# Mutating a minibinder against a PucR helix-turn-helix protein

The target is a PucR C-terminal helix-turn-helix domain-containing protein from Streptomyces.

Target sequence: MTAPTSLNTALAQARHALAAAPAPAPPVAGLRDLGGLALLLAGVPADVRDVYRTTVLGPLPGAGRGSGAMLLETLEVFLAHDCSWTRTAEALHIHVNTVHYRVERIEVLTGRDLSRPDDRVDLRAALLCR

Starting binder sequence: SGKKYAIIAVVSRKRGTITAAVYDEDDNEIDVLLATSASDFRIKYRKALRKYGLSEEIADIFIRQYKQISNQIFMIEVDVEA

Modelled complex:
């Protein structure tokens, strides 16, 4: 059972990309320039994106002791470096033990397991919906 | 009261670890521990708390008085008397 709106969604995304790059913007600002997941999400209404983001991230942004921003940054970098502990620690200029601690906090707060591909996709999509 | 610290510990059964961060009064993350057993954690926890002027006996008392935030998250609050 295939959603009947996939073509309409692609057309909406193309119009959104063209509007985001008006003249005299770069001559080619198509959906292919947005990347895969960002491309899919460009056609989702803002209120739906907000509900998705809140559902997936749960209490993570408001994590206690003011650590929500720090945890969100760590999650972004961790996902960007293919969930590599060492590369994340290097990119953030922190000890690898700190990455372990923060990832454990992220997993508990979101109920997601960053070793699972489906959870990585949901978390990455939720971060793009901010 | 005196200076306050908080320690938040997270137990991971899937990784076989206990990770913990020490927070100061301003919620700055000032130390982090990684341990692979309860006894390893006790050693590292005591070492970290010595930096804040606590005796080993007092540190052990505070470990026994932890608050469980969730199934995997525990918090210990420590007051260092002036």

All structures and effects on binding described here come from computational prediction, not from laboratory tests.

## Threonine in place of Ser12

Q: Does threonine in place of Ser12 make a better binder than the reference, the best design so far and for now the starting one?

A: No, it is predicted to be poorer. Ser12, on the binder's first strand, hydrogen-bonds to target Glu104, whereas the mutant has no reliable bound structure. Threonine keeps the hydroxyl, so its extra methyl group may crowd the site.

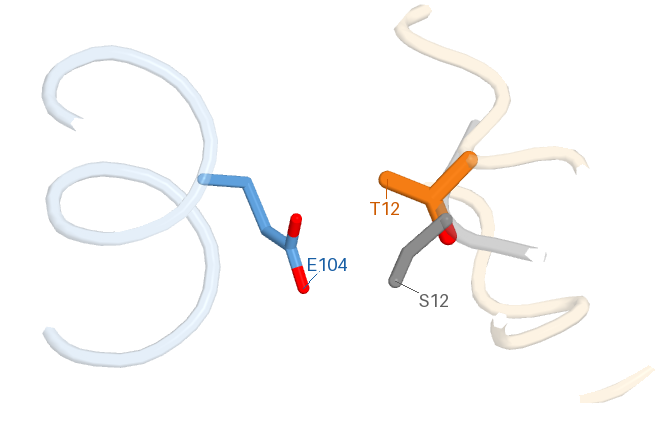
Threonine in place of Ser12, laid onto the reference pose near target Glu104, with the old side chain gray, the new one orange and target residues blue. Here and below, any dashes link polar atoms that lie close in one sampled model; the text goes by what most predictions agree on, which may be fewer bonds.

## Lysine in place of Arg15

Q: What should we anticipate from lysine in place of Arg15?

A: A decline in predicted binding. From a binder loop, Arg15 rests against target Trp85 and Glu104 and forms salt bridges with Glu104 and Glu107. The mutant cannot be placed with confidence. Charge alone seems insufficient, perhaps because lysine lacks arginine's broad, flat tip, which suits both carboxylates and aromatic rings.

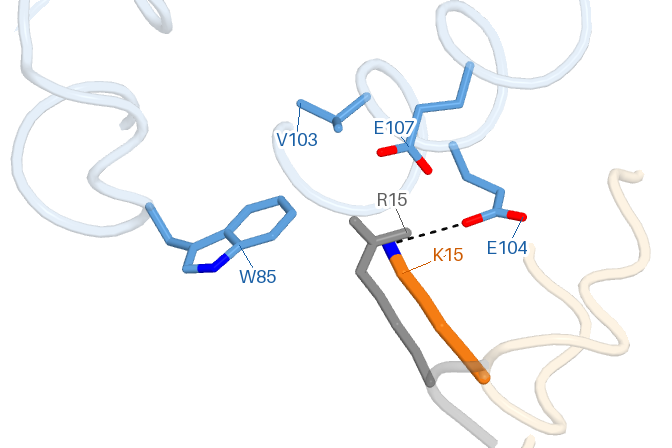
Lysine in place of Arg15, with target Trp85, Val103, Glu104 and Glu107.

## Tyrosine in place of Asp27

Q: Does tyrosine in place of Asp27 cost any binding?

A: Yes, predicted binding falls. Binder Asp27 sits in a loop and makes a salt bridge with target Arg65. Tyrosine is bulky and uncharged, and losing that pairing may be why no convincing complex emerges.

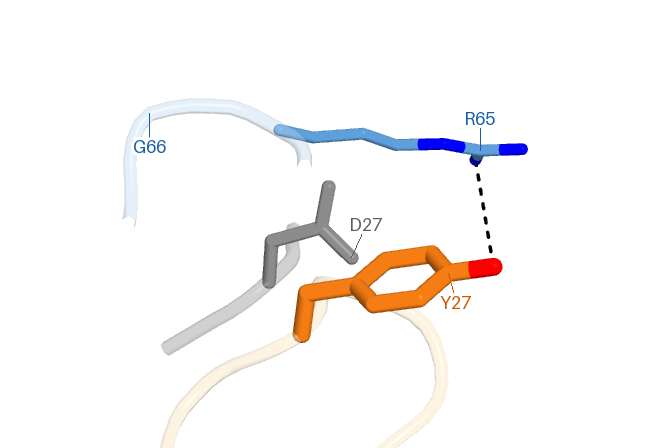
Tyrosine in place of Asp27, with target Arg65 and Gly66.

## Glutamine in place of Ile8

Q: What is the predicted effect of glutamine in place of Ile8?

A: Negligible. Ile8, on the binder's first strand, lies against target Arg65, while glutamine instead hydrogen-bonds to target Tyr101 and Arg105. The polar bonds seem to offset the lost packing without adding more, and the reference keeps isoleucine.

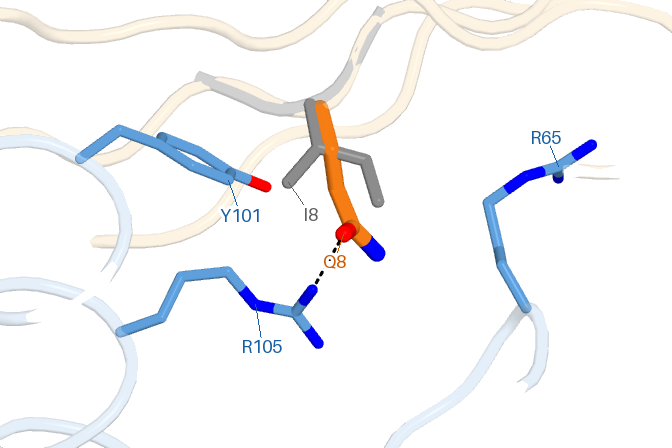
Glutamine in place of Ile8, with target Arg65, Tyr101 and Arg105.

## Proline in place of Val32

Q: If proline in place of Val32 is the only difference from the reference, does binding stay the same?

A: No, it is expected to decrease. Val32, on the binder's third strand, sits against target Asn97 and Thr98, and with proline the binding arrangement becomes uncertain. Proline lacks a backbone amide hydrogen and may distort the strand.

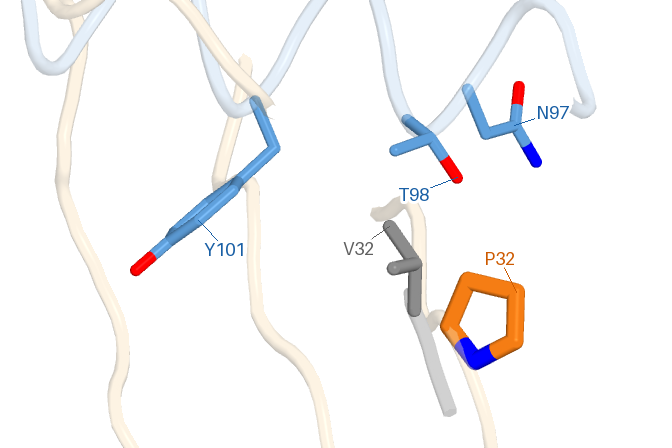
Proline in place of Val32, laid onto the reference pose, with target Asn97, Thr98 and Tyr101.

## Serine in place of Lys14

Q: What is the verdict on serine in place of Lys14?

A: Unfavorable, with weaker predicted binding. Lys14 reaches from a binder loop to form salt bridges with target Glu107 and Asp113. The mutant has no dependable pose, plausibly because serine offers this acidic patch neither the reach nor the charge.

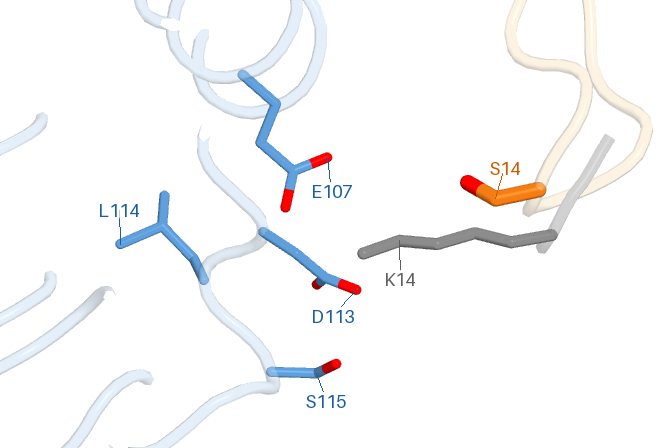
Serine in place of Lys14, with target Glu107, Asp113, Leu114 and Ser115.

## Asparagine in place of Val32

Q: Is the mutant with asparagine in place of Val32 a better binder than the reference?

A: No, it is modelled as a poorer one. Valine's packing against target Asn97 and Thr98 gives way to an unresolved interface. Those neighbors are polar, yet the position seems to prefer valine's nonpolar, strand-favoring shape to an amide of similar size.

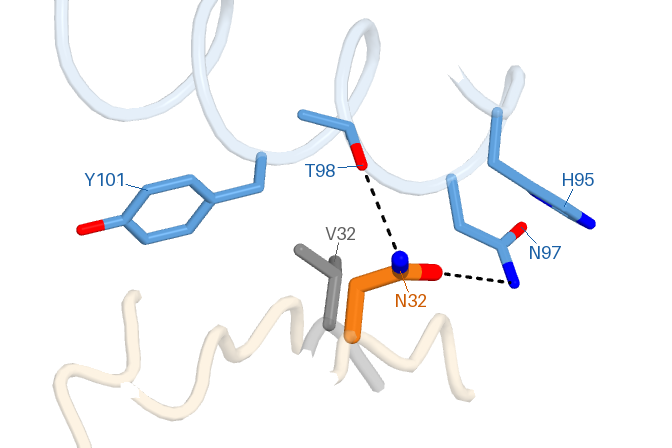
Asparagine in place of Val32, with target His95, Asn97, Thr98 and Tyr101.

## Methionine in place of Ala21

Q: What would you expect from methionine in place of Ala21?

A: A decline in computed binding. Ala21, on the binder's second strand, lies against target Tyr101. The mutant is not placed reliably, which suggests that a methyl group leaves room for the tyrosine ring and a long side chain does not.

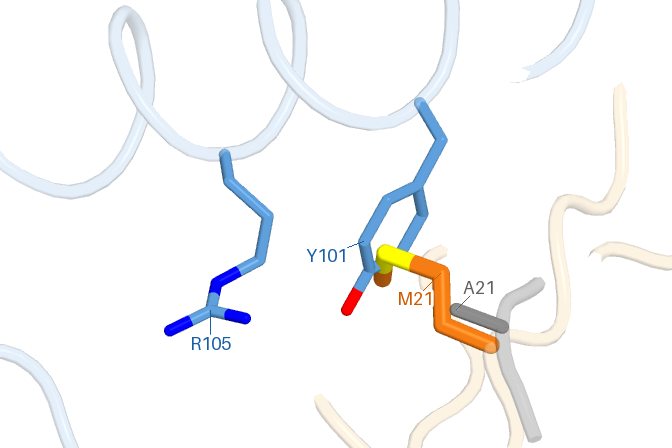
Methionine in place of Ala21, laid onto the reference pose, with target Tyr101 and Arg105.

## Isoleucine in place of Ala20

Q: Is there a cost to isoleucine in place of Ala20?

A: Yes, binding is predicted to weaken. Binder Ala20 only grazes target Tyr101, yet the mutant yields no trustworthy complex, so direct contacts explain little. Side chains alternate along a strand, and this one may face the binder's core, where isoleucine could be too large.

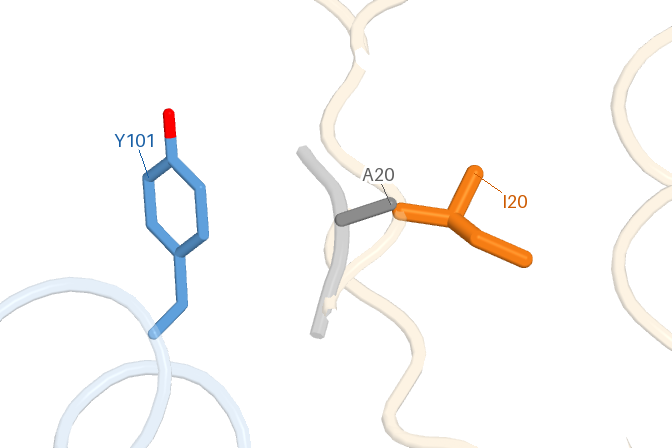
Isoleucine in place of Ala20, laid onto the reference pose, with target Tyr101.

## Valine in place of Ala48

Q: Briefly, what is the consequence of valine in place of Ala48?

A: A large predicted improvement, and this mutant becomes the reference. Position 48, in the binder's first helix, has no lasting contact with the target before or after. Elsewhere, binder Thr17 and Thr19 gain hydrogen bonds to target Glu104, and binder Met75 settles against target Arg105. Glu104 loses its hydrogen bond from binder Ser12 and its packing with binder Arg15, while binder Gln72 leaves target Val108. Valine may fill the core better and so adjust how the strands meet the target.

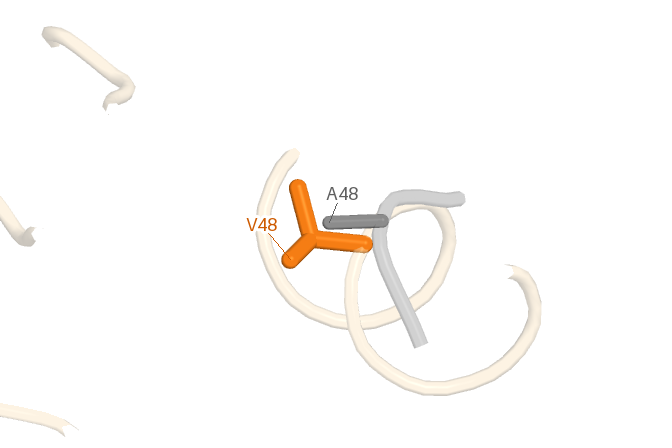
Valine in place of Ala48, with no target residue close enough to draw.

## Isoleucine in place of Leu54

Q: With isoleucine in place of Leu54 as the only change to the reference, does binding hold steady?

A: No, predicted binding drops sharply. Neither residue at this binder loop position stays in touch with the target. Binder Ser12, Arg15 and Gln72 recover their earlier contacts, but Thr17 and Thr19 lose their hydrogen bonds to target Glu104, and binder Ile8 leaves target Arg105. The altered branching appears to undo, indirectly, much of the rearrangement that comes with Val48.

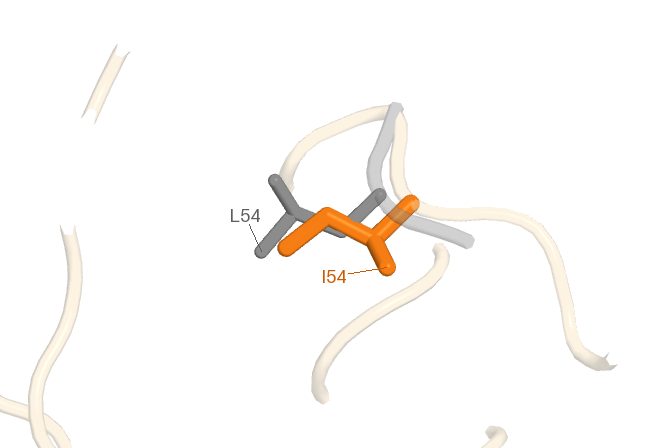
Isoleucine in place of Leu54, with the old binder laid onto the new pose and no target residue close enough to draw.

## Asparagine in place of Ser12

Q: How does asparagine in place of Ser12 fare?

A: Very unfavorably, with much weaker predicted binding. In the reference, Ser12 touches target Glu104, and asparagine keeps that contact and adds a hydrogen bond. However, binder Thr19 loses its own bond to Glu104, binder Lys14 its salt bridge to target Glu107, and binder Met75 its packing against target Arg105. As with threonine, a residue larger than serine seems to disturb the surrounding fit.

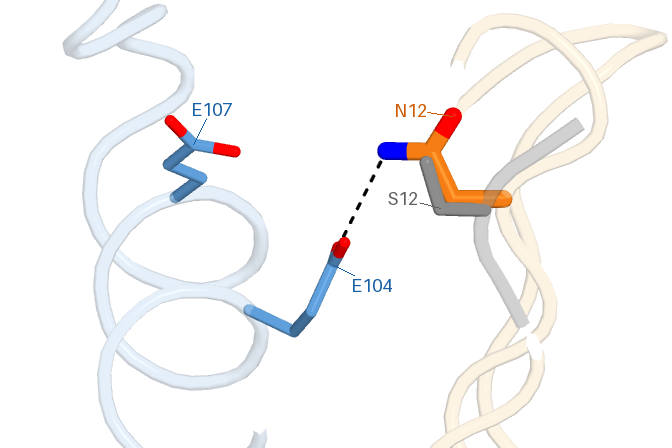
Asparagine in place of Ser12, with target Glu104 and Glu107.

## Glutamine in place of Tyr23

Q: Does glutamine in place of Tyr23 improve on the reference?

A: No, the prediction is a poorer binder. Tyr23, on the binder's second strand, lies against target Arg65 and Tyr101 and hydrogen-bonds to Tyr101 and Arg105. Glutamine merely brushes target Ser67, Tyr101 and Arg105. Binder Ile8 also parts from Arg105, and binder Lys14 and Asp27 lose salt bridges to target Glu107 and Arg65, respectively. The ring probably supplies a rigid surface and a reach that glutamine cannot match.

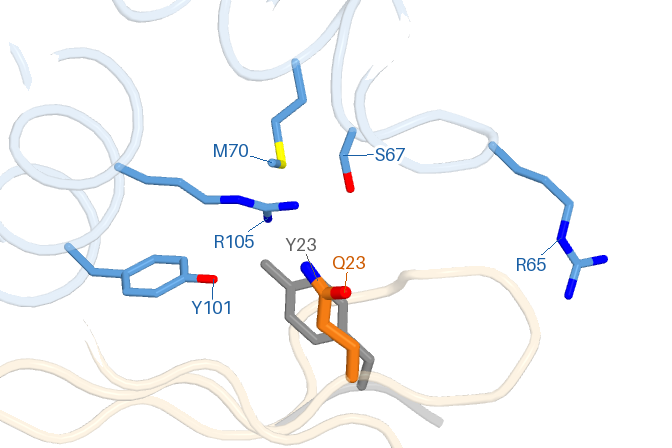
Glutamine in place of Tyr23, with target Arg65, Ser67, Met70, Tyr101 and Arg105.

## Methionine in place of Val32

Q: What outcome should we anticipate with methionine in place of Val32?

A: A steep decline in predicted binding. Valine still nestles against target Asn97 and Thr98 in the reference, whereas the mutant finds no credible pose. Methionine is also nonpolar, so its length and flexibility are the likelier problem.

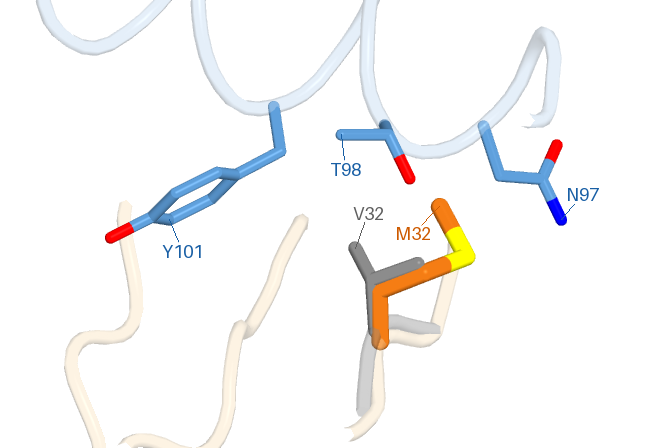
Methionine in place of Val32, laid onto the reference pose, with target Asn97, Thr98 and Tyr101.

## Leucine in place of Val32

Q: Do we give up any binding with leucine in place of Val32?

A: Yes, a great deal, according to the prediction. Leucine is just one carbon larger, yet no well-defined complex replaces valine's fit against target Asn97 and Thr98. Together with proline, asparagine and methionine, this points to a need for a compact side chain that branches next to the backbone.

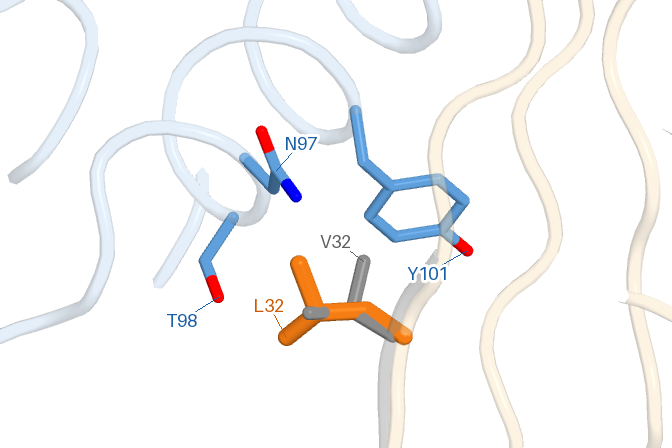
Leucine in place of Val32, laid onto the reference pose, with target Asn97, Thr98 and Tyr101.

## Tyrosine in place of Thr19

Q: In short, what follows from tyrosine in place of Thr19?

A: A large predicted decline. Thr19, on the binder's second strand, fits against target His100 and Tyr101 and hydrogen-bonds to Glu104. The mutant's position on the target is uncertain. Tyrosine is probably too bulky here, with its hydroxyl too far out to stand in for threonine's.

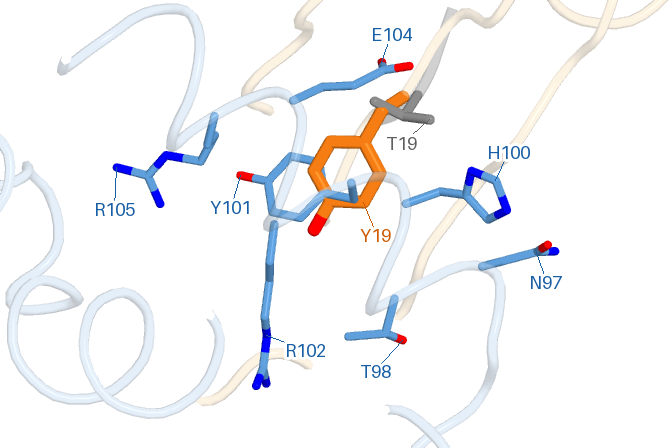
Tyrosine in place of Thr19, laid onto the reference pose, with target residues including His100, Tyr101 and Glu104.

## Methionine in place of Tyr66

Q: If the binder differs from the reference only by methionine in place of Tyr66, is binding unchanged?

A: No, it is predicted to increase, and this mutant, which retains Val48, becomes the reference. Neither residue at this site in the binder's second helix makes a persistent target contact, but binder Met75 gains packing against target Leu109. Flexible methionine may let the binder repack and bring its fourth strand against this nonpolar patch.

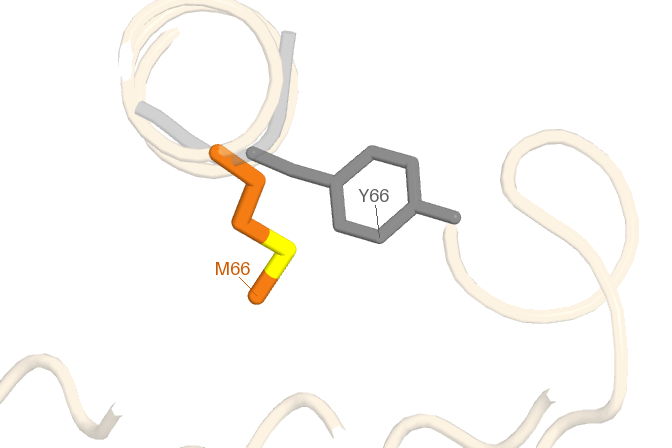
Methionine in place of Tyr66, with no target residue close enough to draw.

## Isoleucine in place of Leu54

Q: What is the verdict on isoleucine in place of Leu54 in the current reference?

A: Strongly unfavorable, with far weaker computed binding. The loop position again makes no regular target contact. Binder Gln72 regains target Val108, but binder Ile73 leaves target Glu104, and binder Met75 leaves target Val108 and Leu109. The setback in both backgrounds suggests that leucine helps hold the binding face in shape.

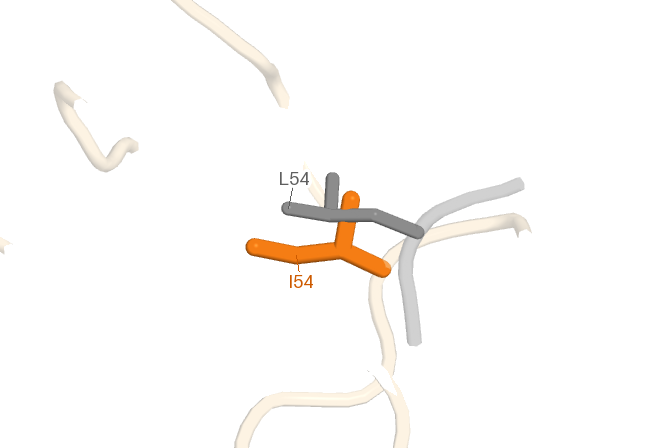
Isoleucine in place of Leu54, with no target residue close enough to draw.

## The resulting design

The best design carries valine in place of Ala48 and methionine in place of Tyr66. It is predicted to bind far better than the starting design, and its interface is modelled with confidence.

Final binder sequence: SGKKYAIIAVVSRKRGTITAAVYDEDDNEIDVLLATSASDFRIKYRKVLRKYGLSEEIADIFIRQMKQISNQIFMIEVDVEA

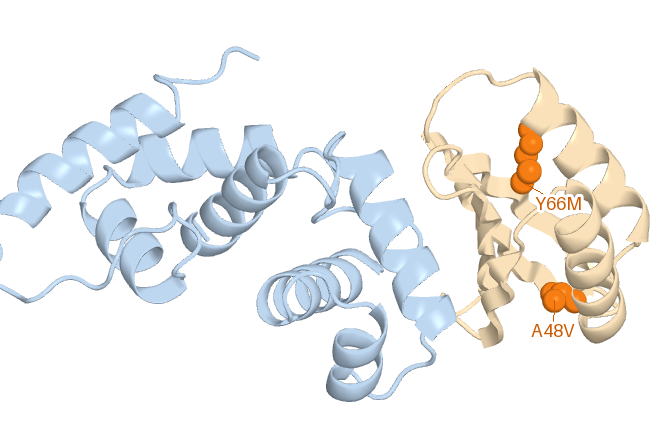
The whole final complex, with the target pale blue, the binder pale orange, and binder Val48 and Met66 as orange spheres.

## What this target wants from a binder

The predictions favor a sheet that fits closely over the target helix bearing Tyr101, Glu104 and Arg105. Small binder residues form its center: Val10 and Ala21 for packing, Ser12 beside target Glu104, and Thr17 and Thr19 with hydroxyls that bond to that glutamate. Binder Tyr23 adds a ring and hydrogen bonds, while position 8 accepts isoleucine or glutamine. Nonpolar side chains cover the edges, with binder Val32 and Leu34 near target Asn97, binder Ile73 on target Val108, and binder Met75 on target Val108 and Leu109.

They also favor complementary charges around the sheet. On the positive side, binder Lys14 pairs with target Asp113, and binder Arg15, which lysine does not replace, pairs with target Glu104 and Glu107. On the negative side, binder Asp27, Glu77 and Asp79 pair with target Arg65, and binder Glu29 with target Arg102.

The predictions argue against enlarging binder positions 12, 19, 20 and 21, removing the charge at 14 or 27, giving up the ring at 23, or replacing Val32. Both predicted gains arise away from the interface, so the residues behind the binding face deserve attention too: valine at 48, methionine at 66, and leucine rather than isoleucine at 54.